The target is the flavin reductase domain FMN-binding protein from Bacillota.

Target sequence: MKELHIAQVSEKIINELPDGALLTVESNGKLNTMAIGWATLGRVWNKPILTVMVRFSRFTHDVIKNADSFTVSFSTEGKLKEIIAKCGSKSGRDIDKFKEYNLTPEYVEGIESPYIAEGDLHLVCKMVYKNTMEPELLSDEIKDRWYKDNDYHTIYYGEVVKVLKNE

Starting nanobody, numbered sequentially along the chain: QWQLVESGGGLVQAGGSLRLSCTASGFLVSKRIMGWYRQTAGNEREWVAFIFTRGETDYADSVKGRFTISRDNAKNTVYLQMNSLKPEDTAVYYCAALVPGTDNFSWGQGTPVTVSS

Predicted complex (target, then binder):
């Protein structure tokens, strides 16, 4: 595993998001992973910040709410790409995704949430902020398209403290 | 309102070929993971193939080398070319559009394929 600077991978991350990634969180003895396709990467508070979004209805919502960390694992050319696509069809409430998909958690010192070893690019994040969507602030188009069921997101802000690439 | 309409199913003899089509409306097939699943009576839908947004493809082991997924972005259509068909390939075939991180697969109504021995 090779450590990189975020600027070396930012274009790749943005281009890969439509095909998805795995958000992984561990807190208070609970570990879960879920597919994501919506995230932002930028600079806020003079830090490289990754935002991720978790709907109220997701099992990850319960795990991440008190977490100090999260990771995002990408698979640009690997077998995890299929798993990421399939992960969106089942909930962590219904199956143990680590056993179902034979996923290996790996840990960075000082970070409770593991990354998924089968990925080829990992963002390791420390939690710094979260904000729950205020529905009245959404444009009508976005609310109508994505939130008719009132299942909004909380947005989690993580400082990217490590960028790891599998070689 | 995303819609997917499959076509091209039918009856074919073992060893034959069929081409399934899936035309999308309400979104661009190039902007979503598109896939094919199939279902036999009494079983859950089985994944067959994906085509990813950047054009990469992946296949279930049972169809690899025989089936090819492709897309025509100008027609907003995804295809499944099925060659060397076997009786085991008999199923209702469903087109799917996926948004990672949602439980929200968009499915077509299915097109039945019967492979006779």
């Amino acid at each position: 595993m090779k450590e990189l600077h975020i600027a070396q991978v930012s274009e790749k991350i943005i281009n890969e998001l439509p095909d998805g990634a795995l958000l992984t969180v561990e807190s208070n003895g609970k570990l879960n992973t879920m597919a994501i396709g919506w995230a932002t990467l930028g600079r806020v508070w003079n830090k490289p910040i990754l935002t991720v979004m978790v709907r109220f209805s997701r099992f990850t919502h319960d795990v991440i709410k008190n977490a100090d960390s999260f990771t995002v694992s990408f698979s640009t050319e690997g077998k995890l790409k299929e798993i990421i696509a399939k992960c969106g069809s089942k909930s962590g409430r219904d199956i143990d995704k680590f056993k179902e998909y034979n996923l290996t958690p790996e840990y960075v010192e000082g970070i409770e949430s593991p990354y998924i070893a089968e990925g080829d690019l990992h963002l390791v994040c420390k939690m710094v902020y979260k904000n729950t969507m205020e529905p009245e602030l959404l444009s009508d188009e976005i609310k109508d398209r994505w939130y008719k069921d009132n299942d909004y997101h909380t947005i989690y802000y993580g400082e990217v403290v490590k960028v790891l690439k599998n070689e | 309102q995303w819609q997917l309409v499959e076509s091209g199913g039918g009856l074919v003899q073992a060893g034959g070929s069929l081409r399934l089509s899936c035309t999308a409306s309400g979104f661009l097939v190039s902007k979503r993971i598109m896939g094919w699943y199939r279902q036999t009576a009494g079983n859950e839908r089985e994944w067959v193939a994906f085509i990813f947004t950047r054009g990469e493809t992946d296949y279930a082991d049972s169809v690899k080398g025989r089936f090819t997924i492709s897309r025509d972005n100008a027609k907003n259509t995804v295809y499944l070319q099925m060659n060397s068909l076997k009786p085991e390939d008999t199923a209702v075939y469903y087109c799917a559009a996926l948004v990672p991180g949602t439980d929200n697969f968009s499915w077509g109504q299915g097109t039945p394929v019967t492979v006779s021995s």

All structures and effects on binding described here are computational predictions, not measurements.

Arg54Gln + Thr102Glu, computed against the starting design, is positive for binding. In CDR3, Thr102 only grazes the target's Arg58 and Gly88, whereas Glu102 lies against target Trp38 and forms a salt bridge with target Arg55. In CDR2, position 54 trades a salt bridge with target Glu16 for packing and a hydrogen bond to the backbone of target Asn15. The new charge pair is a plausible source of the gain, but neither swap is tested alone. Both go into the template, the best design so far.

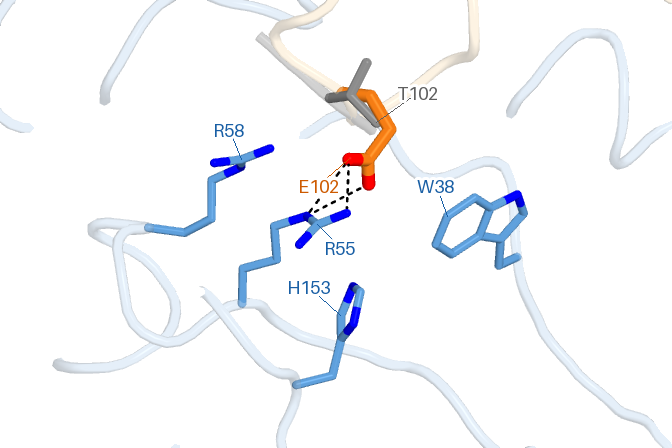
Thr102Glu, with the old side chain in gray, the new one in orange, and target Trp38, Arg55, Arg58 and His153 in blue. Here and below, any dashes link polar atoms that lie close in one sampled model; the text follows the consensus of the predictions, so the two can differ.

Following Phe50Asp + Thr53His, predicted binding is greatly reduced. Phe50 in CDR2 covers the target's helical Ala85 and Lys86, while Asp50 hardly reaches Ala85. His53 keeps the hydrogen bonds that threonine makes to target Asp19, but framework Trp47 comes off target Glu82 and Lys86, and binder Gln54 loses its bond to target Asn15. Replacing an aromatic ring with a short acid is the likelier cause, though the pair leaves that open.

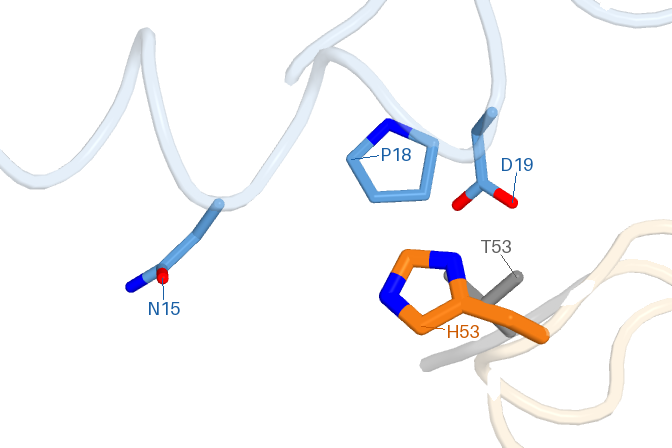
Thr53His beside target Asn15, Pro18 and Asp19.

For modelled binding, Gly101Met + Asn104Trp is very harmful. Met101 retains the backbone hydrogen bond to target Arg58 and adds packing on target Ala35, Ile36 and Gly37. Its CDR3 neighbor Pro100, however, loses its contact with target Asp19 and its backbone bond to target Gly37. Trp104 finds no stable partner, where asparagine brushes target Trp146. The added bulk may shift the loop out of its seat.

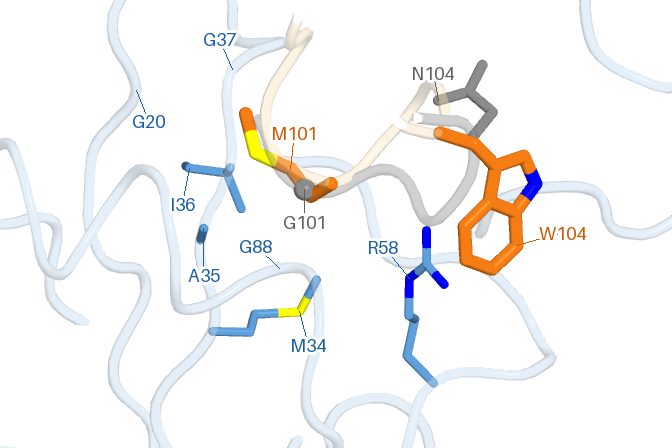
Gly101Met + Asn104Trp, with target Gly20, Met34 through Gly37, Arg58 and Gly88.

Pro100Ile computes as roughly flat against the template. Proline rests on target Pro18, Asp19 and Gly20 and bonds to the Gly37 backbone. Isoleucine keeps only Gly20 of these and reaches the target's nonpolar Ala35, Ile36, Ile84 and Ala85. Elsewhere, binder Glu102 gains a hydrogen bond to target His153 and binder Asn104 meets target Trp146, while binder Phe50 leaves target Lys86. Gains and losses appear to cancel, and proline stays.

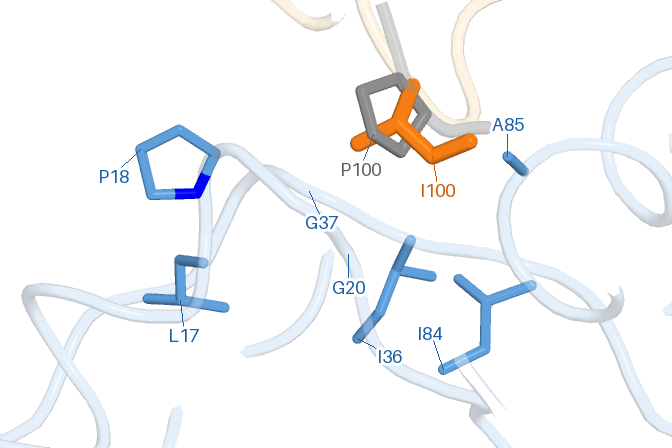
Pro100Ile among target Leu17, Pro18, Gly20, Ile36, Gly37, Ile84 and Ala85.

After Asp103Asn, expected binding is essentially unaltered. The neutral amide gives up this CDR3 residue's salt bridge with target Arg58 and only skims the target's Arg58, Gly88 and Ser89. The bridge therefore seems to contribute little, and the template is unchanged.

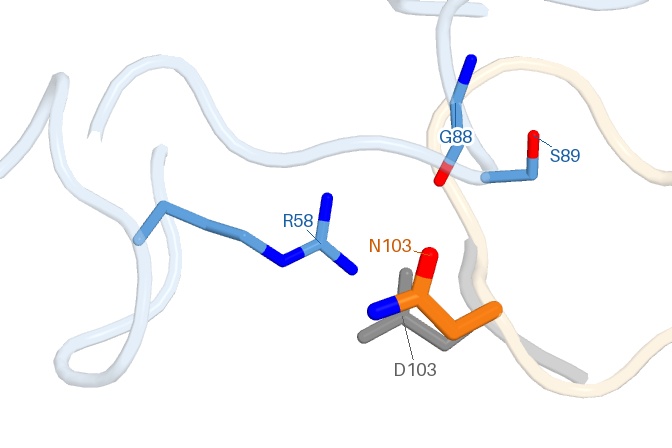
Asp103Asn near target Arg58, Gly88 and Ser89.

For predicted binding, Asp103Glu is of little consequence. The longer acid preserves the salt bridge with target Arg58 and adds packing against it. That extra contact brings no evident benefit, so Asp103 remains.

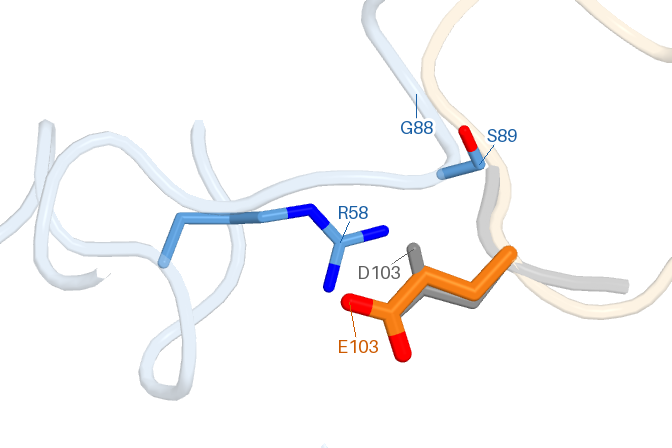
Asp103Glu near target Arg58, Gly88 and Ser89.

Computed against the template, Asn104Asp is about flat for binding. Asparagine makes only glancing contact with target Trp146, while aspartate settles against that ring and forms a salt bridge with the adjacent Arg145. The cost of stripping water from the charges may offset their attraction. The swap is not carried forward.

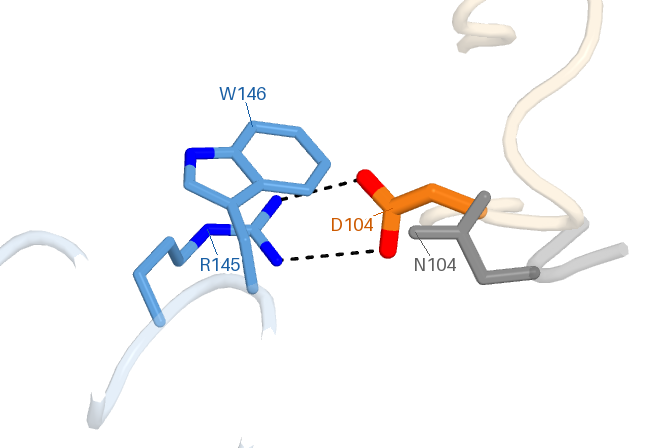
Asn104Asp alongside target Arg145 and Trp146.

Following Asp58Ser, modelled binding is enhanced. The binder's Asp58, in CDR2, sits close to Glu82 on a target helix, putting like charges together. Serine removes the charge and hydrogen-bonds to that same glutamate. Turning a repulsion into a favorable contact probably explains the gain, which comes even though binder Gln54 loses its bond to the target's Asn15 backbone. Ser58 joins the template.

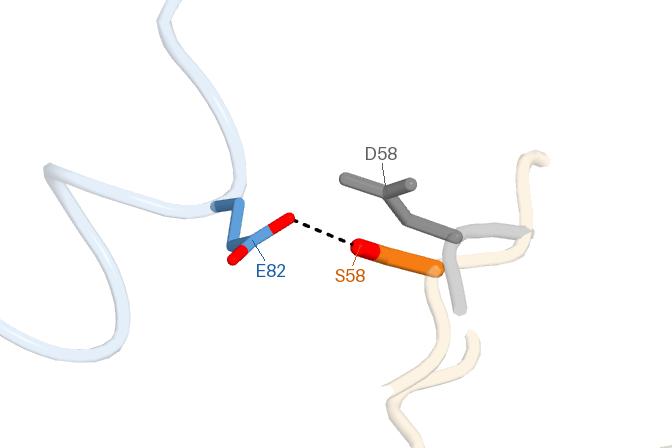
Asp58Ser facing target Glu82.

On this template, Asp103Glu is again inconsequential for predicted binding. This time glutamate leans on target Arg58 without the salt bridge that aspartate makes. As with the asparagine variant, the bridge looks dispensable, and the template keeps Asp103.

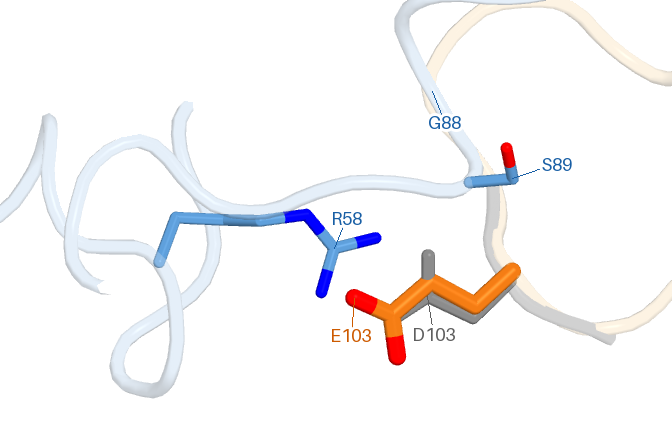
Asp103Glu with target Arg58, Gly88 and Ser89.

The computed effect of Gln54Lys is close to flat. In the template, Gln54 only lightly touches target Asn15 and Asp19. Lysine restores the salt bridge to target Glu16 seen with the starting arginine, but a positive charge here seems to offer no net advantage. Gln54 stays.

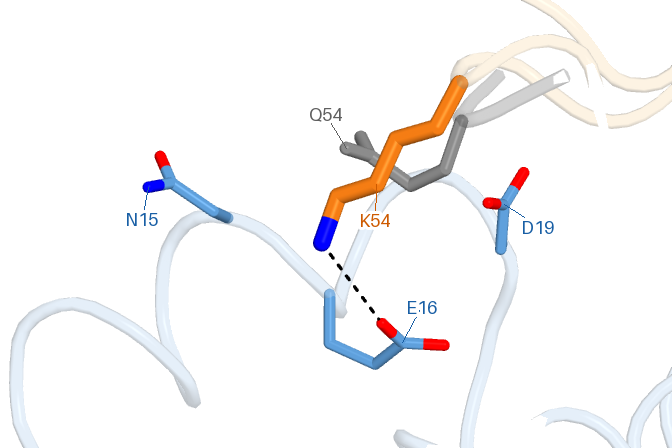
Gln54Lys beside target Asn15, Glu16 and Asp19.

With Phe50Tyr, expected binding is much the same. Tyrosine covers target Ala85 and Lys86 just as phenylalanine does, suggesting that the ring does the work and the hydroxyl is merely tolerated. The template retains Phe50.

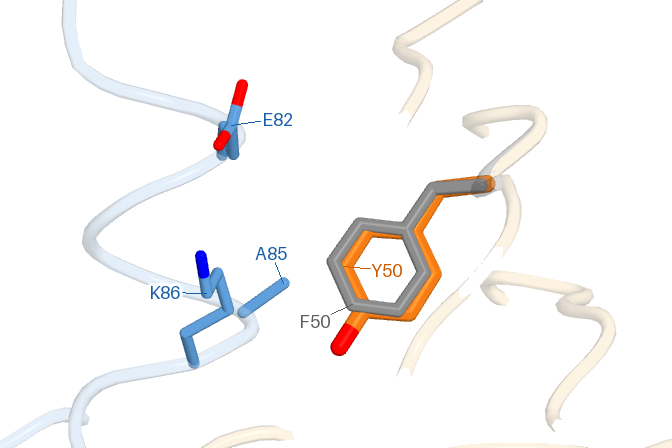
Phe50Tyr with target Glu82, Ala85 and Lys86.

For modelled binding, Phe52Ser + Gly101Leu is severely harmful. In the template, Phe52 of CDR2 lies against target Asp19, Lys81 and Ala85, and the Gly101 backbone bonds to target Arg58. The variant cannot be placed reliably on the target, so there are no new contacts to interpret. Loss of the ring, crowding in CDR3 or both could be responsible.

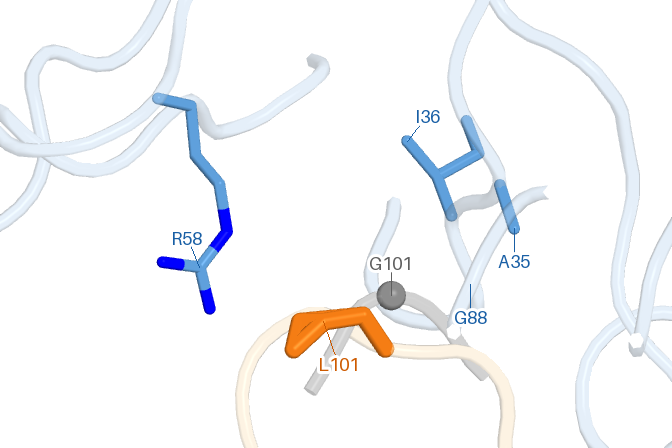
Gly101Leu with target Ala35, Ile36, Arg58 and Gly88.

Phe52His + Gln54Asn computes as strongly negative against the template. His52 still meets target Asp19 and Lys81 but no longer Ala85, and binder Ser58 loses its hydrogen bond to target Glu82. Asn54, like the glutamine it replaces, makes only faint contacts, here with target Asp19, Thr76 and Lys81. The smaller, more polar ring may hold the target helix less well, although its effect is not isolated.

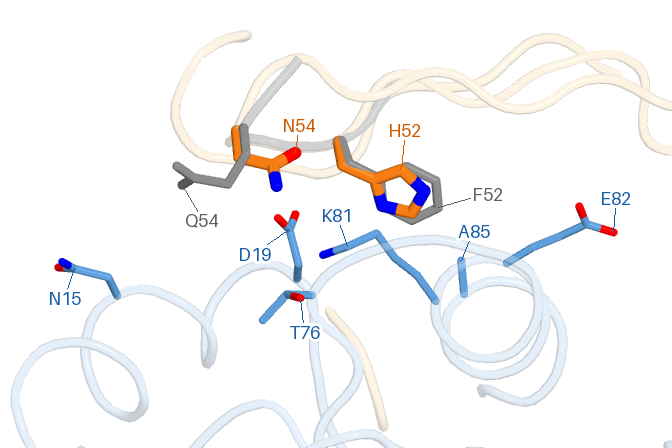
Phe52His + Gln54Asn among target Asn15, Asp19, Thr76, Lys81, Glu82 and Ala85.

Following Phe52His + Pro100His, predicted binding falls sharply. His52 again misses target Ala85, and the bond from binder Ser58 to target Glu82 again disappears. His100 merely grazes target Ile36 and Gly37, giving up proline's packing on target Pro18 through Gly20 and its backbone bond to Gly37. Binder Phe105 picks up target Gly88 and Ser89, apparently too little to compensate. The repeated losses cast suspicion on His52, but either swap could be costly.

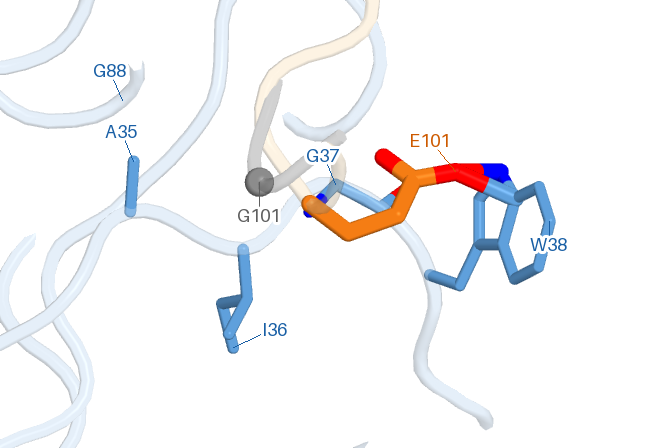
Pro100His among target Asp19, Gly20, Ala35 through Gly37, Ile84 and Ala85.

For expected binding, Gly101Glu is harmful. Glutamate keeps the backbone bond to target Arg58, packs against target Ile36 and Trp38, and hydrogen-bonds to Trp38 and the Gly37 backbone. Meanwhile, binder Pro100 loses its own bond to target Gly37 and its contact with target Pro18. This single swap suggests that the fit glycine allows is worth more than the contacts a side chain adds.

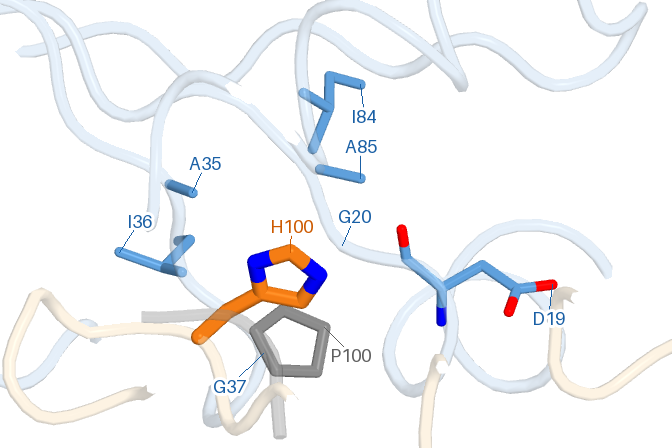
Gly101Glu beside target Ala35 through Trp38 and Gly88.

Computed against the template, Ile33Val + Gly101Ala is negative for binding. In CDR1, valine maintains isoleucine's contact with target Asp19. Ala101 touches target Gly37 but loses the backbone bond to target Arg58, while binder Val99 leaves target Trp38 and binder Pro100 leaves target Pro18 and Asp19. New contacts from the binder's Gly26, Asp103 and Phe105 do not make up the difference. Even a methyl group at 101 may unsettle the loop, though Val33 could share the blame.

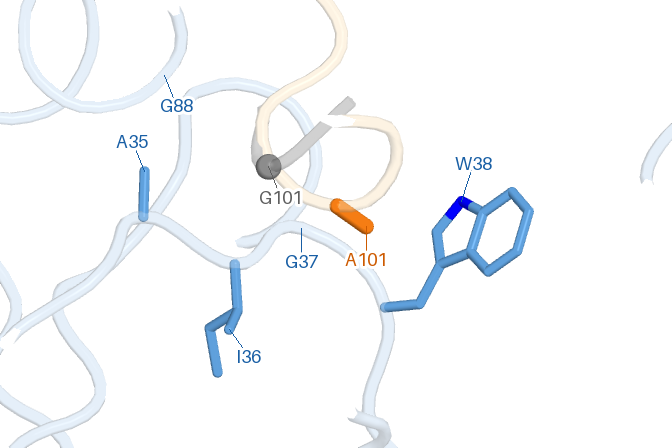
Gly101Ala beside target Ala35 through Trp38 and Gly88.

After Arg32Phe, modelled binding is enhanced. Neither side chain at this CDR1 position has a stable contact with the target, so direct contacts do not explain the result. Arg32 lies near target Arg145 in the starting design, which makes relief of repulsion one possibility. The effect may also be indirect, since binder Gln54 regains its packing and hydrogen bond with target Asn15 and adds a backbone bond to target Asp19. Phe32 enters the template.

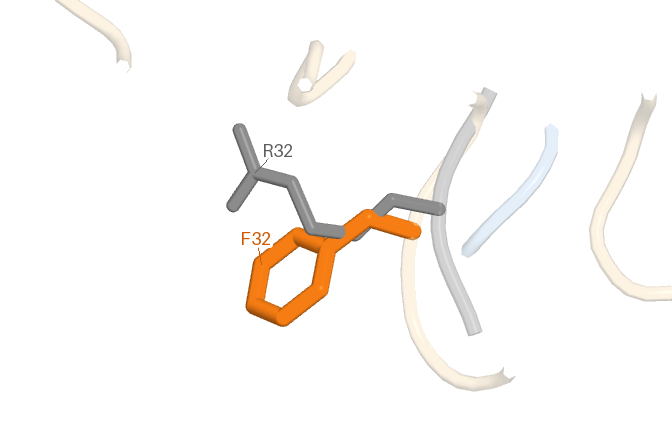
Arg32Phe, with no target residue close enough to be drawn.

For predicted binding, Gly101Lys is very harmful. The backbone bond to target Arg58 disappears, and lysine makes only marginal contact with target Met34, Ala35 and Gly88. Since acidic, basic and nonpolar replacements all appear in poorer variants, the likely requirement is glycine's small size or backbone freedom.

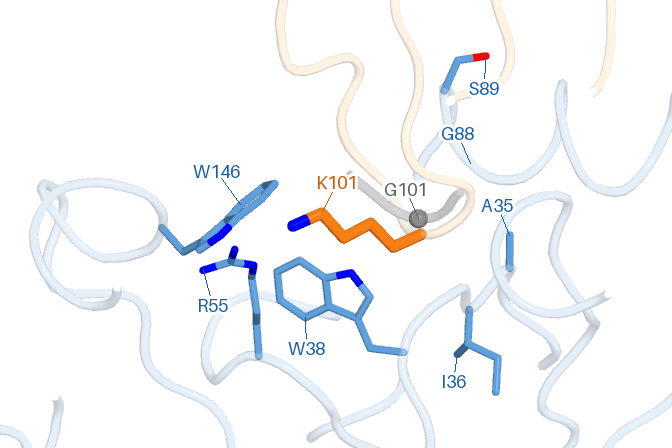
Gly101Lys with target Ala35, Ile36, Trp38, Arg55, Gly88, Ser89 and Trp146.

The best design overall carries Arg32Phe + Arg54Gln + Asp58Ser + Thr102Glu. Its predicted binding is far better than that of the start, and its interface is modelled with confidence.

Final sequence: QWQLVESGGGLVQAGGSLRLSCTASGFLVSKFIMGWYRQTAGNEREWVAFIFTQGETSYADSVKGRFTISRDNAKNTVYLQMNSLKPEDTAVYYCAALVPGEDNFSWGQGTPVTVSS

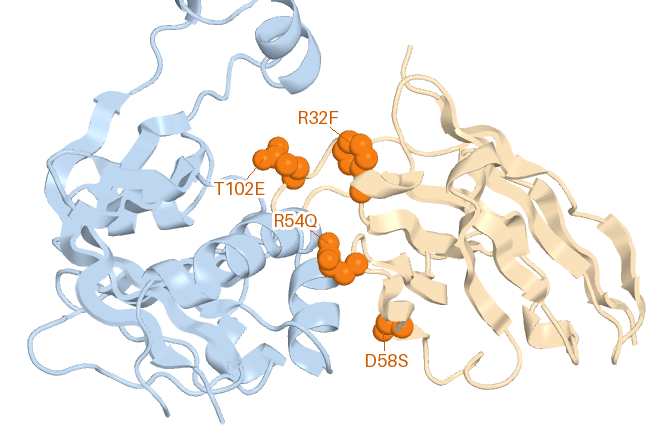
The whole final complex, with the target in pale blue, the binder in pale orange and the side chains that differ from the start as orange spheres.

The predictions favor a binder that lays aromatic rings against the target's helical Lys81, Glu82, Ala85 and Lys86. These come from binder Trp47, phenylalanine or tyrosine at 50, and Phe52, with a neutral hydrogen-bonding serine at 58 facing target Glu82. Binder Ile33, Thr53 and Gln54 gather around target Asp19, while binder Trp2, Val99 and Phe105 cover target Trp146. In CDR3, the favored arrangement is proline or the similarly nonpolar isoleucine at 100, glycine at 101, and a glutamate at 102 that reaches target Arg55. Phenylalanine is preferred to arginine at 32 despite making no steady contact.

Extra salt bridges from binder positions 54 and 104 bring no clear predicted gain, and 103 accepts aspartate, glutamate or asparagine. The predictions argue against an acid at binder position 58 and, on the evidence of paired swaps only, against small or polar replacements for the rings at 50 and 52. Most consistently, they disfavor adding a side chain at 101.